The starting design was a 65-residue helical minibinder directed against a pyridoxamine 5'-phosphate oxidase N-terminal domain-containing protein from Clostridia. Every structure and binding effect described here was computed rather than measured.

Target sequence: MNLEKMKVVIPIHTSGYFATVDGDKADIRGWQLQFIEDGKIYFCTSNKKEVYSQLHNNPNCAFTCSAGGYAFRIRGKAIMVRDKEVTAKIHASIDAQVAAVYPTPDANGFAAFYLEHGEVKHSRNFVSFDRFTF

Starting binder sequence: NKKDIEKLIELLKILKIIAREVYILAKKYGIKSPKTQKALEFYLAFREKVSQHYIRIQVIANFKN

Here is the predicted structure of the unmutated complex.
Amino acid sequence: MNLEKMKVVIPIHTSGYFATVDGDKADIRGWQLQFIEDGKIYFCTSNKKEVYSQLHNNPNCAFTCSAGGYAFRIRGKAIMVRDKEVTAKIHASIDAQVAAVYPTPDANGFAAFYLEHGEVKHSRNFVSFDRFTF
Amino acid sequence: NKKDIEKLIELLKILKIIAREVYILAKKYGIKSPKTQKALEFYLAFREKVSQHYIRIQVIANFKN
């Protein structure tokens, strides 16, 4: 398994749970993986949300989801997207109900980030456990 | 929203039917039979779809607040 094979298994907008660090405490909430491209796993947020401040203070995070018969546990360090063209590309792909809150790439503090050079732990059929780095 | 909740209820009704089919096939043909294994694979795929819909409701609420 690698990111390219994982991309085939994980649909865009796959929902799961996203964990962050809040000082010396863990924090977690329902979240959505946008897509996987070019060795990066993309997510979106808003610079007005606690998640954004938490990732700024400590970029370590994790995401878990079930997709294509796999359970995935992804961890790494969040890197904020700074390129406006990349931000606009990610925004164009967001869930329609999320787009209602962020009608343009500049609206309401819309922000994107990705994980690169992280680790994925995965299992299938409750017995096939493995891991890889990307 | 109300539409998302109604869809979730409908998906849960379908999931219940699929789960019962797996149980019936397992009792009749055994867990390892091809018919039972195929039904189980379908059940697991559909359960994943239901889970995605449920979690998405939470995700959308989080983005709106």

The binder lay with its second helix across the target's strands and neighboring loops. At one end of the interface, its E48 met the target's S66 to G69 segment. In the middle, its Q52, I55 and Q58 followed the target strand from S15 to Y17, while its R56 and I60 faced target D95 and Q97. Toward the binder's C terminus, V59, N62, F63 and K64 lay around target G30, W31, V98 and V101. Each variant was compared with the template, the best design so far, which at first was this one.

The first variant was E48R+F63Y. E48 had rested on target S66 and A67 and hydrogen-bonded to the backbone of G68 and G69, and F63 had packed against target W31, C44 and V98. The pair was predicted to be strongly deleterious. The binder could not be placed reliably, so no new contacts could be read. Arginine cannot accept hydrogen bonds from backbone amides as a carboxylate does, which may have mattered, but the two mutations were not separated.

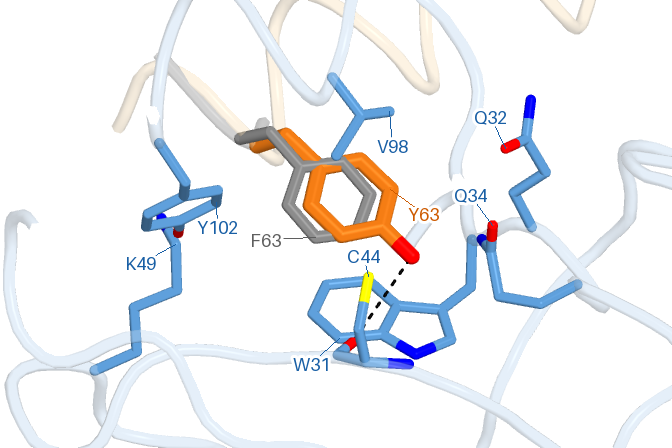
F63Y, with the old side chain in gray, the new one in orange and target residues, including W31, C44 and V98, in blue. Throughout, dashed lines are the polar contacts of just the one model drawn; the text goes by what most predictions agree on, which may be fewer bonds.

I60N altered a side chain that had leaned on target Q97. This variant was predicted to bind far more weakly, and its position on the target was uncertain. Asparagine is more polar than isoleucine and less suited to a helix, so poorer packing or a less stable helix may have been responsible.

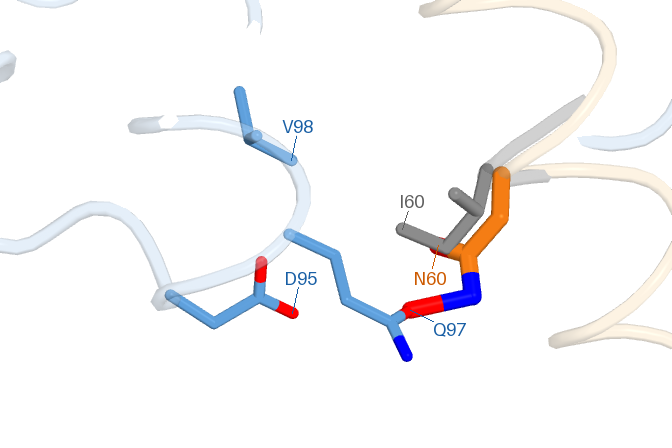
I60N beside target D95, Q97 and V98.

In Q52L+R56Q, the old glutamine had touched target S15 and hydrogen-bonded to its backbone, and the old arginine had formed a salt bridge with target D95. The combination was computed to be highly unfavorable, with no dependable model of the complex. Leucine has no side-chain hydrogen-bonding group and glutamine has no charge, so either change could have removed a useful polar interaction.

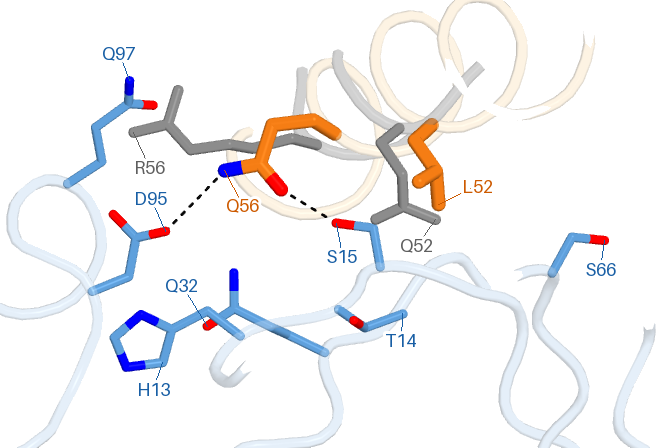
Q52L and R56Q with target S15, S66, D95 and Q97.

Next came N62E, at a residue that had hydrogen-bonded to the backbone of target G30 and, through its own backbone, to target K49. The mutation was predicted to be beneficial. Glutamate gave up the G30 bond, kept the one to K49 and settled against target R29 and W31, while the backbone of binder F63 also bonded to target K49. The longer side chain probably packed better, and its negative charge may have suited the nearby arginine. N62E entered the template.

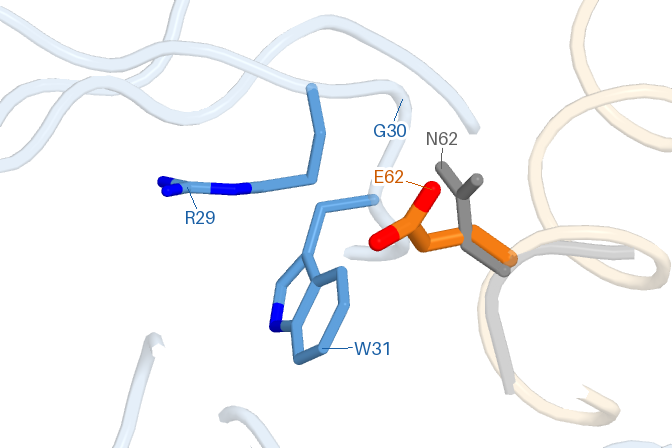
N62E next to target R29, G30 and W31.

K64R replaced a lysine that had lain against target V101. It was predicted to be neutral. Arginine hydrogen-bonded to target Q97 instead, apparently trading one contact for another of similar worth, and the template kept its lysine.

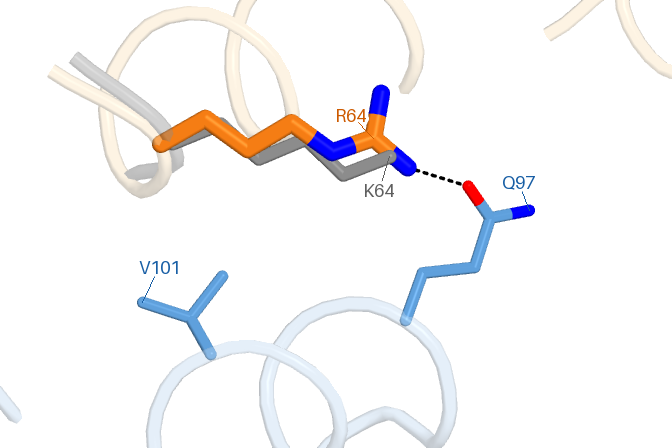
K64R with target Q97 and V101.

D4N+R56Y+K64R involved both the first and second helices. D4 had hydrogen-bonded to target Q97, R56 had paired with target D95, and K64 had touched target V101. The variant was predicted to bind more tightly. N4 and R64 both bonded to target Q97, Y56 packed against and hydrogen-bonded to target D95 and Q97, and binder Q58 gained packing against target Y17. Tyrosine offers a broad ring as well as a hydroxyl, which may have outweighed the lost salt bridge. K64R alone had made no clear difference, but the contributions of D4N and R56Y could not be told apart. All three mutations were carried forward.

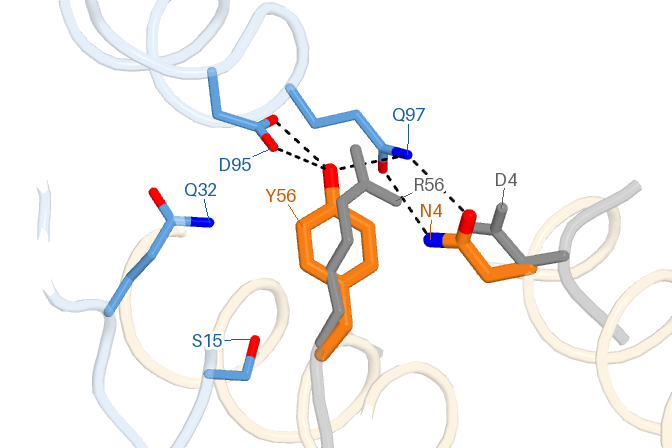
R56Y and D4N near target S15, Q32, D95 and Q97.

F63Y was then made alone. In the template, the phenylalanine ring met target W31, C44 and V98, and its backbone bonded to target K49. Adding the hydroxyl was computed to be unfavorable. Tyrosine kept those contacts and added hydrogen bonds to target W31 and the C44 backbone. Elsewhere, binder V59 reached target S15, but binder E48 lost its packing on target S66. Fitting a larger, more polar ring may have shifted the helix or cost more in shed water than the new bonds repaid.

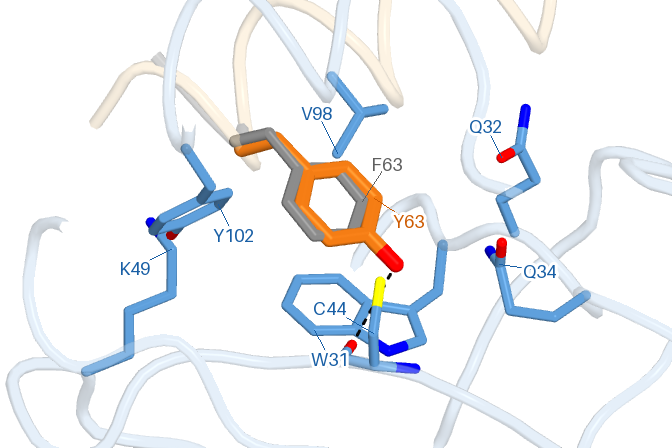
F63Y among target W31, C44, K49 and V98.

E48D+F63Y repeated that change to the ring beside target W31 and also shortened the glutamate that had held target S66 to G69. Much weaker binding was predicted. Y63 made the same contacts as before, whereas D48 only grazed target A67, G68 and G69. Because the loss exceeded that of F63Y alone, E48D probably added to it. Aspartate has the same charge as glutamate but is a methylene shorter, and it seemed unable to reach the loop properly.

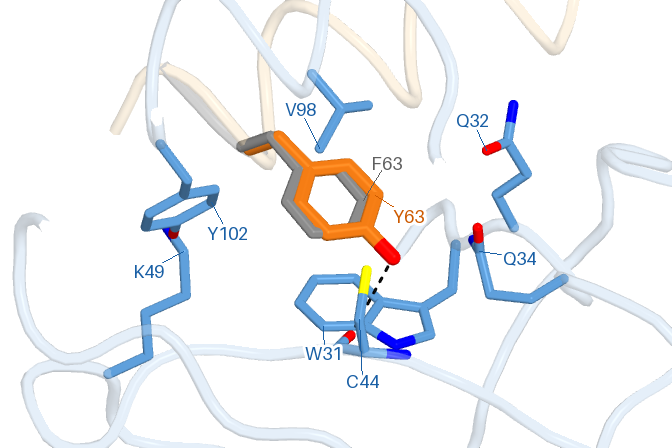
The F63Y mutation of E48D+F63Y, with target W31, C44 and V98.

I55M changed the residue covering target S15, G16 and Y17. The variant was predicted to bind more weakly. Methionine still touched S15 and Y17 but left G16. Binder Q52 gained a bond to the target S66 backbone and binder V59 touched target S15, while binder F63 lost its backbone bond to target K49. Compact, branched isoleucine plausibly fitted over the glycine better than a flexible, unbranched chain did.

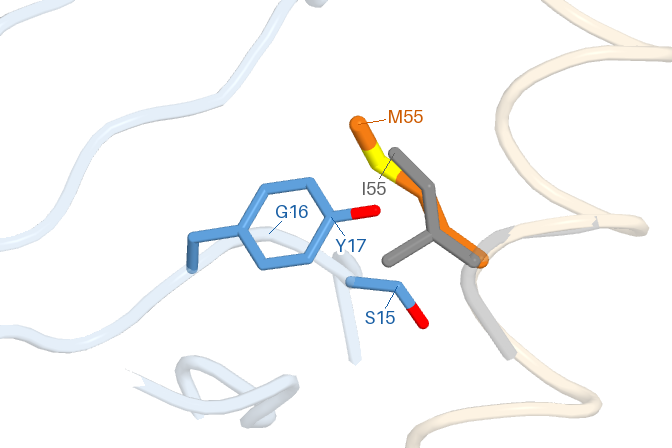
I55M over target S15, G16 and Y17.

With V59M, methionine took the place of a valine that had sat on target G30 and W31. This was predicted to be strongly deleterious. M59 kept both contacts and extended to target Q32 and V98. Binder Q52 bonded to the target S66 backbone and binder F63 packed against target K49, but binder E62 came away from target W31. The contacts did not readily explain so large a loss, though the longer side chain may have crowded a site that valine already filled.

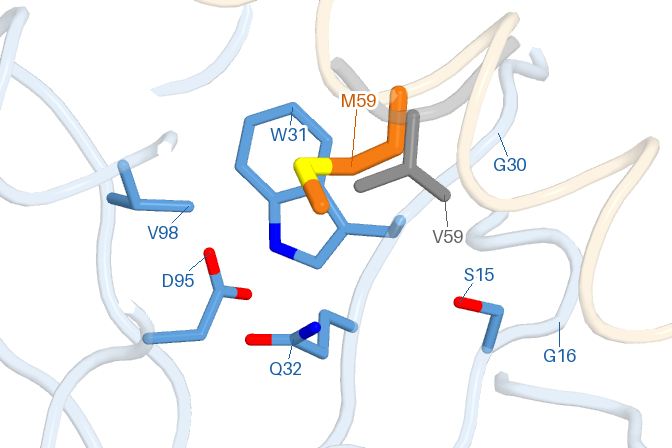
V59M with target G30, W31, Q32 and V98.

Q52T+Y56N+F63Y altered three residues: Q52 at target S15, Y56 at target D95 and Q97, and F63 at target W31, C44 and V98. Together they were computed to be very unfavorable, and no trustworthy arrangement of the complex emerged. F63Y alone had cost less, which suggested that one or both of the shorter side chains at 52 and 56 contributed.

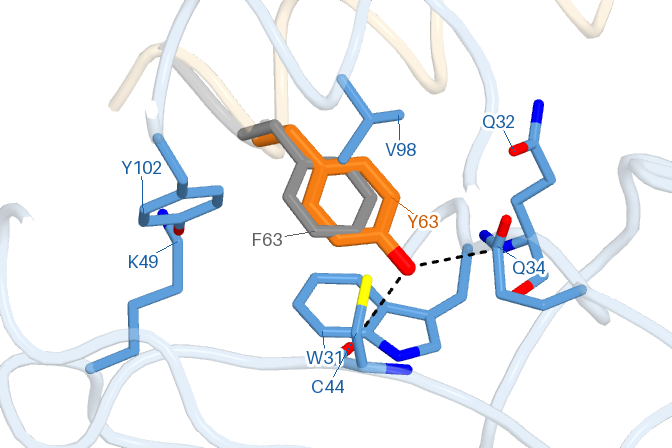
The F63Y mutation of Q52T+Y56N+F63Y, with target W31, C44 and V98.

In E48L+V59N+F63M, the residues replaced had engaged the target at S66 to G69, at G30 and W31, and at W31, C44 and V98, respectively. The prediction was for far weaker binding, with the binder's placement left in doubt. Leucine could not reproduce the glutamate's hydrogen bonds, and asparagine put a polar group at a packing site. Both were plausible causes, but no single mutation could be blamed.

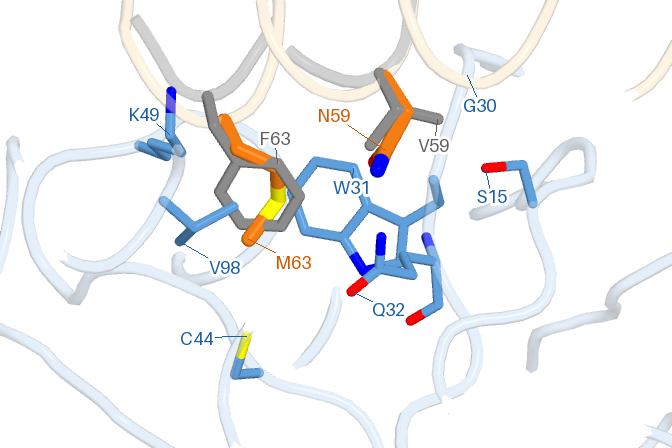
V59N and F63M near target G30, W31, C44 and V98.

E48D+I55L made two conservative changes, at the glutamate bound to target S66 to G69 and the isoleucine lying on target S15 to Y17. The variant was predicted to bind much more weakly. D48 merely brushed its target segment, L55 missed target G16 as methionine had, and binder Q58 no longer packed against target Y17. Preserving charge and hydrophobicity was apparently not enough when reach and branching changed.

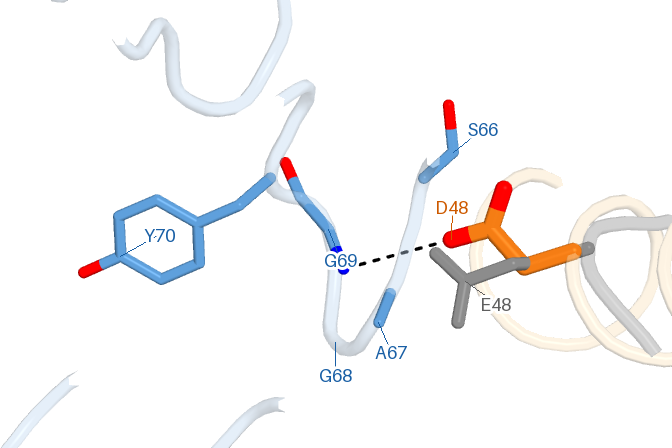
E48D beside target S66, A67, G68, G69 and Y70.

E48S+Q58H replaced the same loop-binding glutamate along with Q58, which had packed against and hydrogen-bonded to target Y17. The pair was predicted to be deleterious. Neither new residue kept a consistent contact with the target, so either loss could have been responsible. The contacts did not explain why the penalty was milder than in the variants containing E48D.

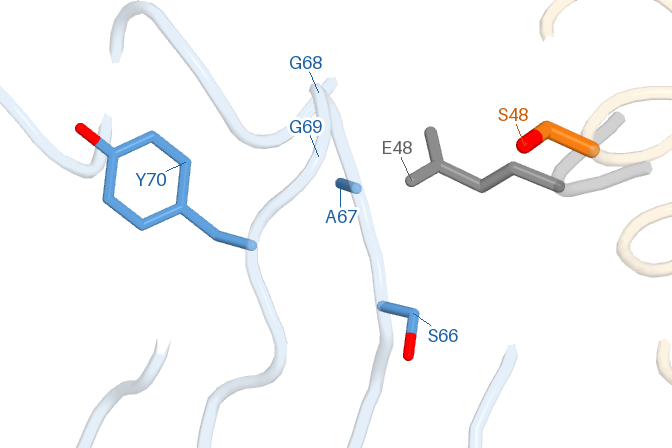
E48S and the target segment from S66 to Y70.

In E48M+I60Q+R64Q, E48 had held target S66 to G69, while I60 had packed against target Q97 and R64 had hydrogen-bonded to it. This set was computed to be highly unfavorable. M48 touched only target S66, Q60 stayed on target Q97 and added a bond to D95, and Q64 lay against target V101. Binder F63 also lost its backbone bond to target K49. Losing the hydrogen bonds to the target's glycines was a likely factor, although the other mutations may have shared the cost.

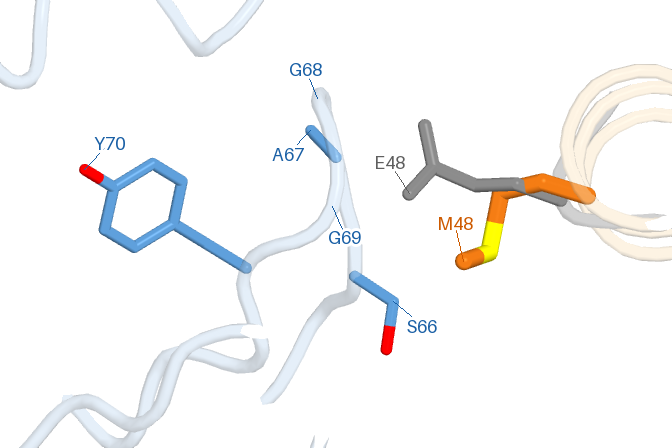
E48M alongside target S66, A67, G68 and G69.

Q52N+F63A shortened two side chains. Q52 had touched target S15 and bonded to its backbone, and F63 had packed against target W31, C44 and V98, with a backbone bond to target K49. Tighter binding was predicted. N52 hydrogen-bonded to the backbone of target S66, A63 made only glancing contact with target K49, V98 and V101, and binder V59 gained packing on target S15. Removing the ring may have let the helix settle, or the asparagine may have more than offset the ring's loss. Neither mutation was tested alone, and both entered the template.

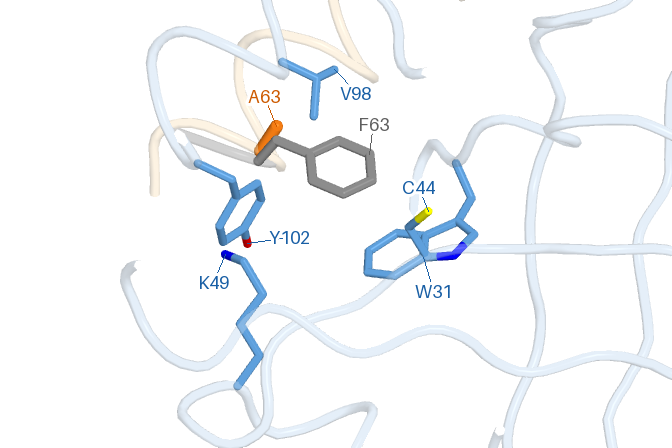
F63A with target W31, C44, K49, V98 and Y102.

That variant was the best design overall. It carried D4N+Q52N+R56Y+N62E+F63A+K64R and was predicted to bind far more tightly than the starting design. Its interface was modelled with confidence and also included binder L44 packing against target F126.

Final binder sequence: NKKNIEKLIELLKILKIIAREVYILAKKYGIKSPKTQKALEFYLAFREKVSNHYIYIQVIAEARN

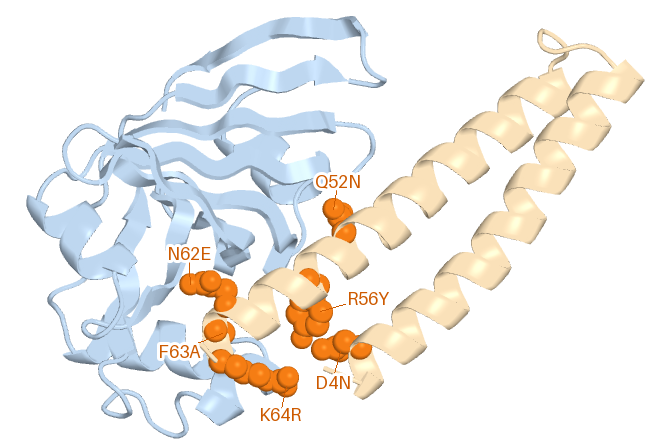
The whole final complex, with the target in pale blue, the binder in pale orange and the side chains that differ from the start as orange spheres.

For this target, the predictions favored a helix with compact hydrophobic side chains at its center: I55 over target S15 to Y17, V59 on target G30 and W31, and I60 against target Q97. They also favored glutamate at binder position 48, long enough to hydrogen-bond to the backbone of target G68 and G69. Every variant that replaced it fared worse, although each carried other mutations too.

Around that center, the predictions favored binder E62 beside target R29 and W31, and the best design retained Q58 on target Y17. Binder Y56, N4 and R64, gathered around target Q97 with the tyrosine also engaging D95, were supported as a group. Binder N52, bonded to the target S66 backbone, and a small residue at 63 were supported as a pair, so an aromatic ring at 63 was not required. The predictions argued against methionine at 55 or 59, asparagine at 60, tyrosine at 63 and, less directly, a shorter, nonpolar or positive side chain at 48. At 59 and 63, a larger side chain made more contacts and was still predicted to bind more weakly.